# Nanobody swaps against a Streptomyces DUF4982 domain-containing protein

Target, a DUF4982 domain-containing protein from Streptomyces: MGPRHHFHLDARGHSVTVNVEGRRRGAVELLIDGKETGRADLRGRRPLLLCGELPTDPPVTVTVDVTLEPGAPRCVAVIDGAATPMPARPF

Starting nanobody (both chains are numbered sequentially): QVQLQESGGGLVQAGGSLRLSCAASGSSGGFLRWGWYRQAPGKEREQVAGIIGETYTMYADSVKGRFTISRDNDTVYLQMNSLKPEDTAVYYCAAYNASRGGGIYTSEYWGQGTQVTVSS

Every structure and binding effect described here came from computational prediction, not laboratory measurement.

## Trial 1: G53R, Y96E, S99G, Y105W

These four swaps were expected to weaken binding greatly, leaving the starting design as the incumbent. No reliable pose emerged. Binder Gly53 (CDR2), Ser99 and Tyr105 (CDR3) had only grazed the target, but Tyr96 (CDR3) had rested on target Pro47 and Leu49, a greasy patch probably unsuited to glutamate.

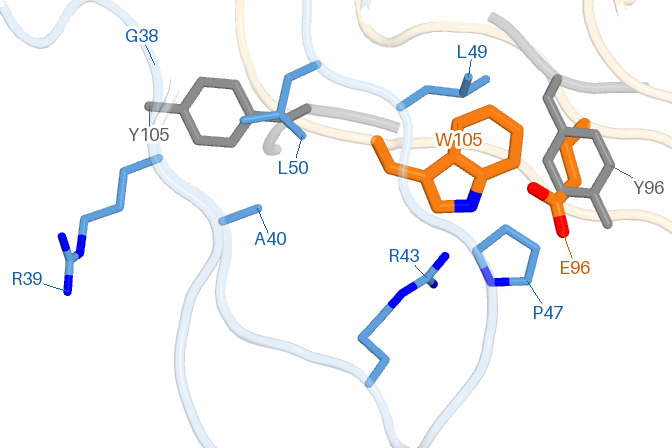
Y105W and Y96E near target Arg43, Pro47 and Leu49, with old side chains gray, new ones orange and target residues blue. These views use one predicted model apiece and draw its polar contacts as dashes; the text counts only contacts that most of the models share.

## Trial 2: R33K, A98T, R100A, Y105G

The swaps made for a much worse predicted binder. In CDR1, Lys33 kept arginine's salt bridge to target Asp65 but lost its hydrogen bond to Thr67 and its packing, suggesting that charge alone was insufficient. In CDR3, Thr98 added contact with target Cys51, while positions 100 and 105 remained peripheral.

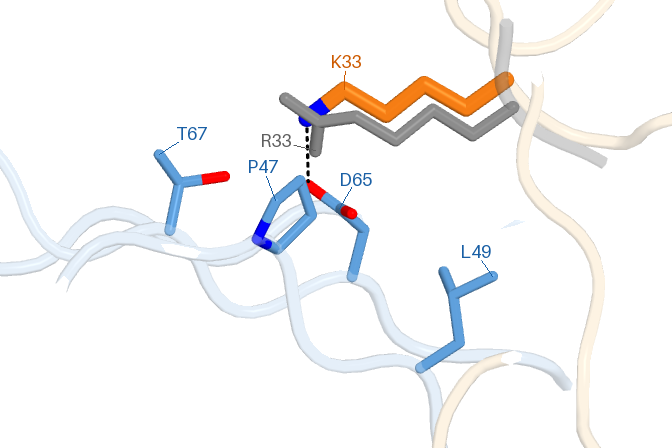
R33K beside target Pro47, Asp65 and Thr67.

## Trial 3: L32P, Y56Q, Y96T

Predicted binding after these swaps was far weaker, with no dependable pose. Binder Leu32 (CDR1) had contacted target Leu49 and Thr63, and Tyr56 (CDR2) had covered target Val76, Ala83 and Pro85. Removing the rings at both 56 and 96 plausibly sacrificed too much nonpolar surface.

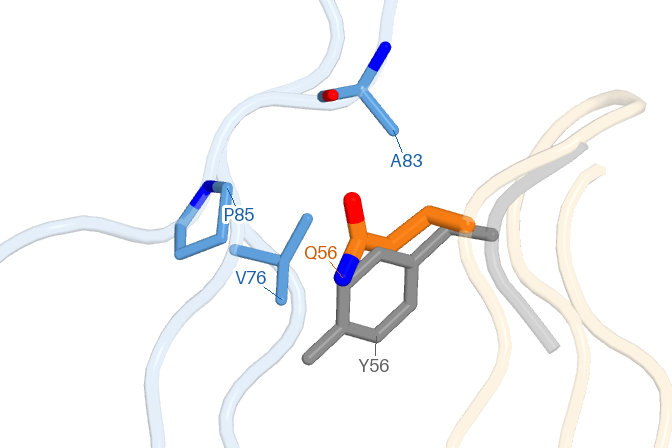
Y56Q beside target Val76, Ala83 and Pro85.

## Trial 4: I52L, E54D, Y56K, Y96F

This variant was predicted to bind far more weakly than the incumbent. In CDR2, Leu52 kept isoleucine's contacts with target Asp65 and Val76 and added Val78, but Asp54 lost the backbone hydrogen bond to target Gly81. Lys56 retained only target Ala83, perhaps for lack of a flat ring. Binder Phe96 and Leu32 both came off target Leu49.

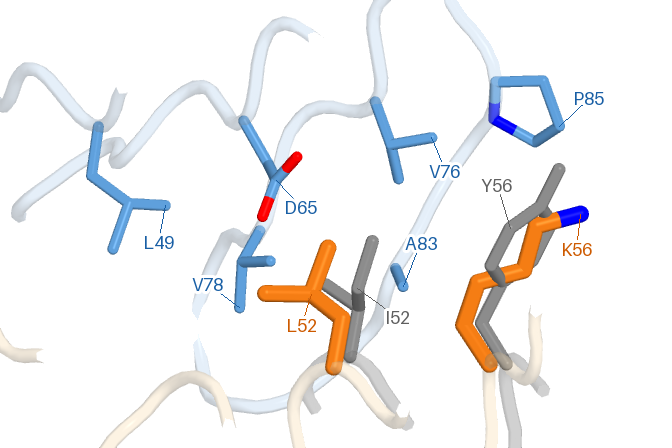
I52L and Y56K near target Asp65, Val76, Val78 and Ala83.

## Trial 5: R33L, E54Y, T106F, E108D

There was reason to expect much weaker binding from these swaps, and the model could not place the binder reliably. Leu33 could not pair with target Asp65. In CDR3, Phe106 lacked the hydroxyl that had bonded to the backbone of target Leu49, and the shorter Asp108 may have strained glutamate's salt bridge to target Arg46.

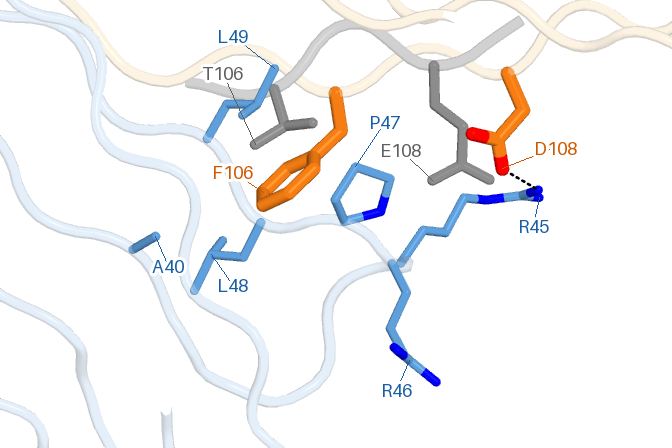
T106F and E108D near target Arg46, Pro47 and Leu49.

## Trial 6: I52Y, N97G, Y105R

Against the target, these swaps gave a far poorer predicted binder with an uncertain pose. Binder Asn97 and Tyr105 (CDR3) had merely brushed target Leu49. Ile52 had fitted against target Asp65 and Val76, so crowding by tyrosine was one possible cause.

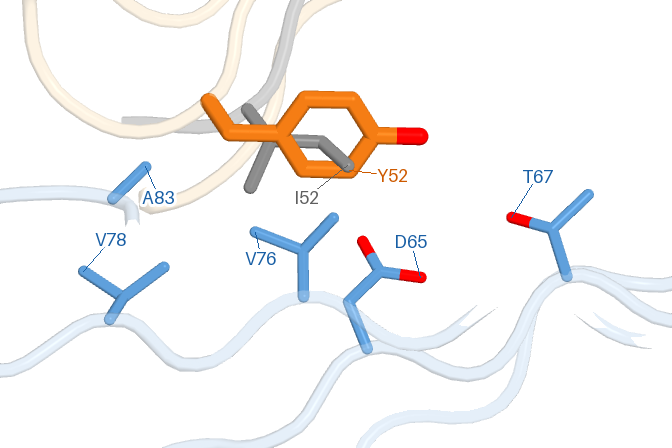
I52Y near target Asp65, Val76 and Val78.

## Trial 7: I52K, Y96W, A98T, S99L

Modelled binding after this set was much weaker, and no trustworthy pose was found. Lys52 might have complemented target Asp65, but would also have brought charge beside nonpolar Val76. The three CDR3 swaps added bulk around target Pro47, Leu49 and Cys51.

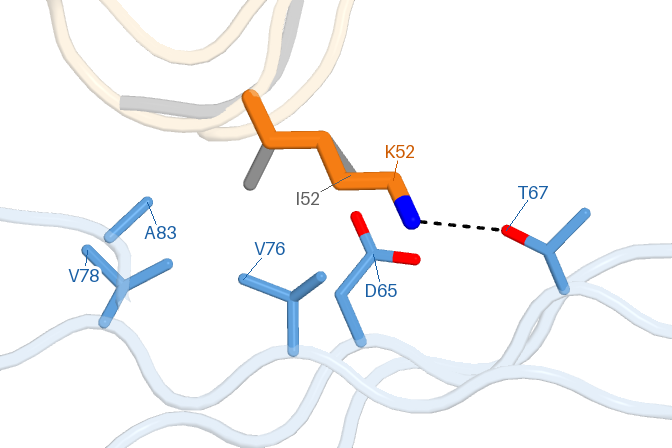
I52K near target Asp65, Thr67 and Val76.

## Trial 8: R33P, S99M, Y105I, T106I

This design was expected to bind far more weakly than the incumbent, and its placement was unresolved. Pro33 and Ile106 removed the side chains that had made polar bonds to target Asp65, Thr67 and Leu49. The swaps at binder positions 99 and 105 affected only glancing contacts.

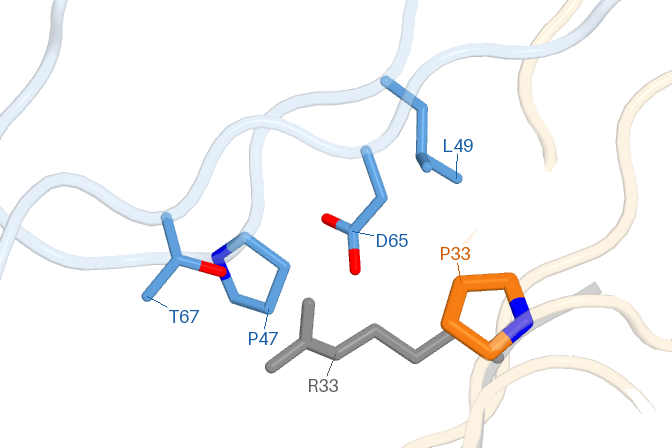
R33P beside target Pro47, Asp65 and Thr67.

## Trial 9: R33L, G53A, E54K, A98V

The prediction gave reason to expect much weaker binding from these swaps. Binder Leu33 held only target Pro47, Lys54 left target Gly81, and Thr106 lost its hydrogen bond. Ala53 made only faint contacts, and Val98 added target Cys51 to Leu49, apparently too little to offset the lost polar bonds.

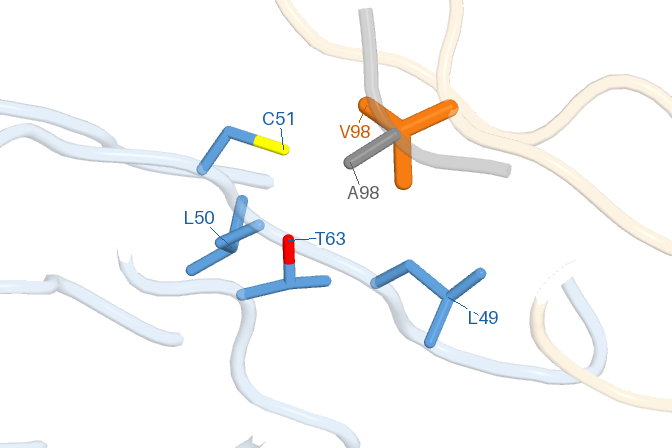
A98V near target Leu49, Cys51 and Thr63.

## Trial 10: R33L, I52L, T106V

These swaps made for a much worse binder in the model. All three new side chains found hydrophobic partners: Leu33 on target Pro47 and Leu49, Leu52 on Val76 and Val78, and Val106 on Leu49. However, the polar bonds from binder positions 33, 54 and 106 vanished, suggesting that packing could not replace them.

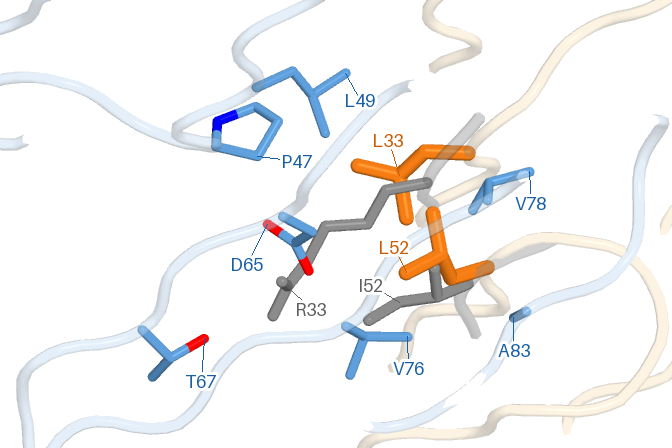
I52L and R33L near target Pro47, Leu49, Asp65 and Val76.

## Trial 11: R33K, I52W, A98F

Binding after these swaps was predicted to be far weaker, without a credible pose. Large rings replaced binder Ile52 and Ala98 and may have crowded target Val76 and Leu49. Lys33 also lacked arginine's branched, hydrogen-bonding tip.

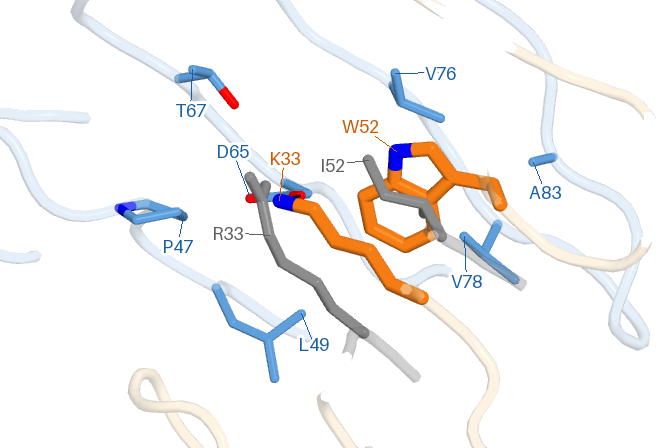
I52W and R33K near target Asp65, Thr67 and Val76.

## Trial 12: I52Y, R100G, T106D

This variant was computed to bind much more weakly than the incumbent, and its pose shifted. Binder Tyr52 traded target Val76 for Val78, Asp106 left target Leu49, and Gly100 remained unengaged. Framework Glu44 paired with target Arg24, and binder Met58 reached target Thr67 and Arg74, but binder residues 32, 33 and 54 all lost contacts.

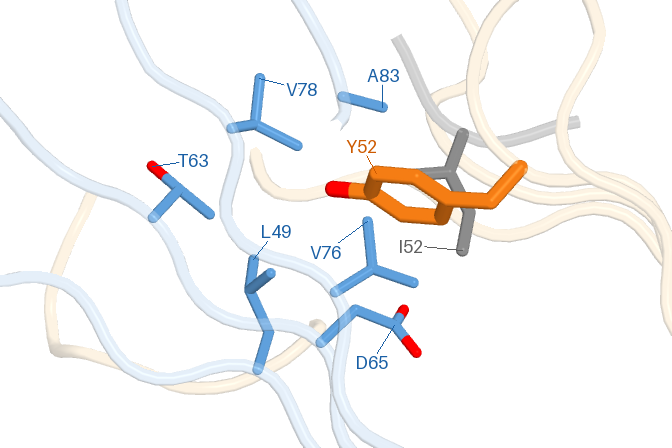
I52Y near target Asp65, Val76 and Val78.

## Trial 13: N97K, Y105N, E108Y

There was reason to expect weaker binding from these CDR3 swaps, though the drop was smaller than in earlier trials. Binder Lys97 and Asn105 only skimmed the target. Tyr108 packed against and hydrogen-bonded to target Arg46, perhaps partly compensating for the lost salt bridge.

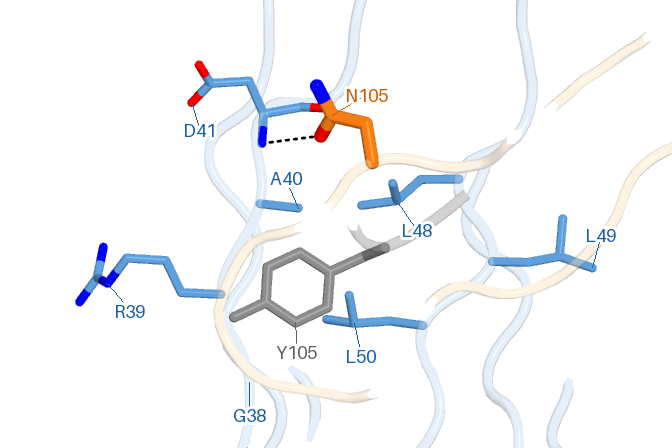
Y105N near target Arg39, Ala40 and Leu49.

## Trial 14: L32F, Y56S, Y105D

The swaps gave a far worse predicted binder with no settled pose. Ser56 was probably too small to cover target Val76, Ala83 and Pro85. Phe32 added bulk near target Leu49 and Thr63, and Asp105 introduced a charge, so the cause remained ambiguous.

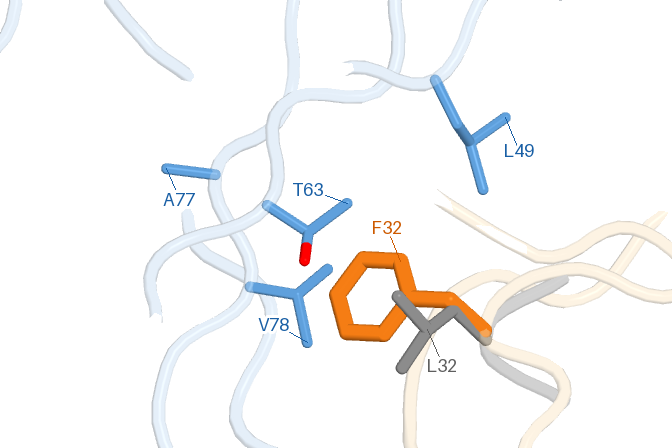
L32F near target Leu49, Thr63 and Val78, with the variant laid onto the earlier design's pose.

## Trial 15: A98P, R100S, G102Y

Predicted binding after these CDR3 swaps was stronger, and the variant became the incumbent. Binder Pro98 added target Thr63 to its Leu49 contact, and Ser100 brushed Cys51. Where glycine had made no steady contact, Tyr102 lay along target Glu36, Thr37, Gly38 and Arg39 and hydrogen-bonded to Glu36.

The loop's backbone also engaged the target's strands: binder Ser99 bonded to Leu49 and Cys51, and binder Gly101 to Arg39. Binder Glu54 lost its bond to target Gly81. Proline may have stiffened the loop while tyrosine anchored it, but no swap was tested alone.

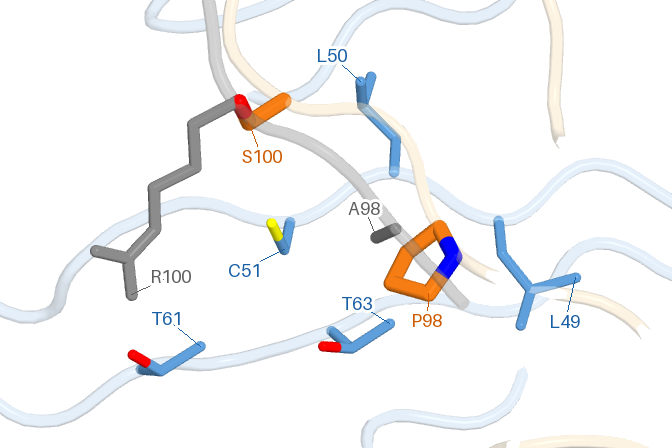
A98P and R100S near target Leu49, Cys51 and Thr63.

## Trial 16: I52Y, G103Y, T106M, E108T

Built on the new incumbent, this design was predicted to bind far more weakly and had no reliable pose. Binder Tyr52 and Tyr103 (CDR3) added bulk near target Val76 and Arg39, respectively. Met106 and Thr108 removed the groups that had bonded to target Leu49 and Arg46.

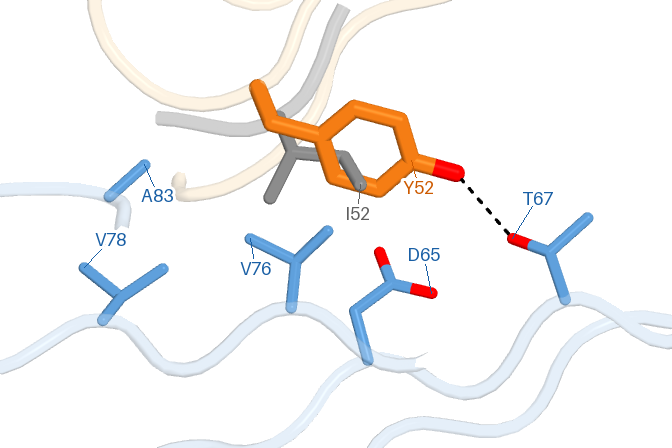
I52Y near target Asp65, Val76 and Ala83.

## Trial 17: L32S, Y96F, N97A, I104G

There was reason to expect stronger binding from these swaps, and all four joined the incumbent. Binder Phe96 covered target Pro47 and Leu49, where tyrosine had by then held only Pro47. Ser32 gave up leucine's packing on target Leu49, Thr63 and Val78, while Ala97 and Gly104 made only light contact.

Binder Glu54 regained target Gly81, and Pro98 packed on target Leu50. Smaller side chains may have let the loops settle. Y96F had also appeared in the unfavorable trial 4, so it did not guarantee a gain.

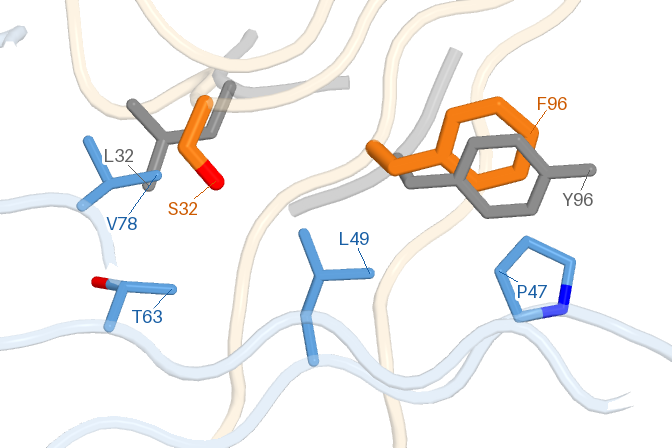
L32S and Y96F near target Pro47, Leu49 and Thr63.

## Trial 18: S32R, E54I, G103L, T106I

These swaps made for a much worse predicted binder. Ile54 preserved the backbone bond to target Gly81, but Arg32 found no partner and Ile106 lost the hydrogen bond to target Leu49. Leu103 grazed the target and may have displaced binder Tyr102, which came off target Thr37 and Gly38. Binder Glu108 also lost a salt bridge to target Arg43.

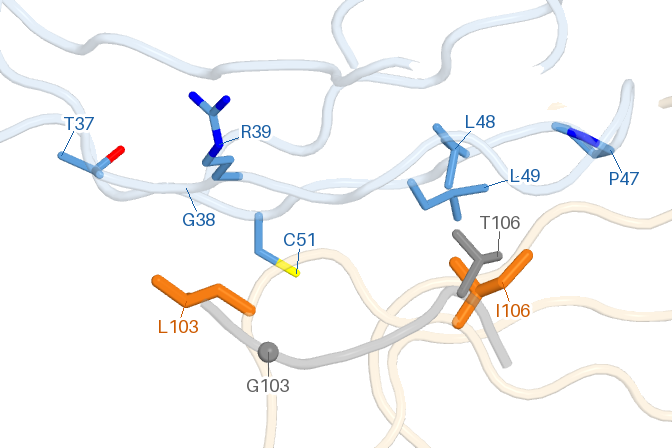
T106I and G103L near target Thr37, Arg39 and Leu49.

## Trial 19: E54Y, F96V, S99D

Modelled binding after these swaps was far weaker. Binder Tyr54 kept target Gly81, but the smaller Val96 lost target Pro47, and Asp99 lost the backbone bonds to target Leu49 and Cys51. Aspartate may have disfavored that close strand pairing. Binder Arg33, Tyr56 and Pro98 also shed packing.

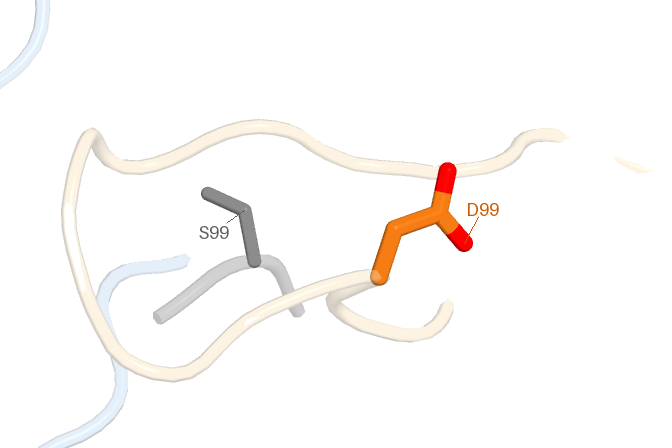
S99D, with the old binder laid onto the new pose and no target residue close enough to draw.

## The final design and the target's preferences

The best design came from trial 17 and carried L32S, Y96F, N97A, A98P, R100S, G102Y and I104G. It had a confidently modelled interface and was predicted to bind far better than the start.

Final sequence: QVQLQESGGGLVQAGGSLRLSCAASGSSGGFSRWGWYRQAPGKEREQVAGIIGETYTMYADSVKGRFTISRDNDTVYLQMNSLKPEDTAVYYCAAFAPSSGYGGYTSEYWGQGTQVTVSS

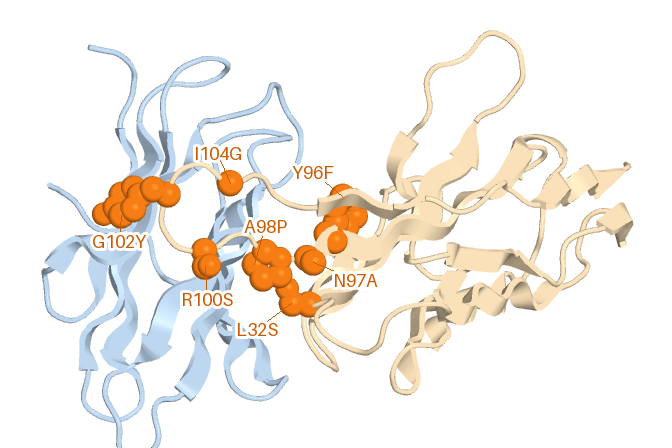
The whole final complex, with the target pale blue, the binder pale orange and changed side chains as orange spheres.

Because swaps always came in groups, the preferences at single positions were inferences. The predictions favored a CDR3 lying closely along the target's strands: Phe96 on target Pro47 and Leu49, Pro98 on Leu49 through Cys51, backbone bonds from Ser99 and Gly101, and Tyr102 across target Glu36 through Arg39. Small residues suited binder positions 32, 97, 100, 103 and 104.

They also favored keeping the binder's polar anchors: Arg33 for target Asp65 and Thr67, the Thr106 hydroxyl for the Leu49 backbone, and Glu108 for Arg43 and Arg46. In CDR2, Ile52 and aromatic Tyr56 suited the patch around target Val76, while position 54 bonded through its backbone and accepted several side chains without losing that bond.

The predictions argued against bulky or charged residues at binder position 52, losing the ring at 56 or 96, enlarging 99 or 103, and trading the polar anchors for hydrophobic packing.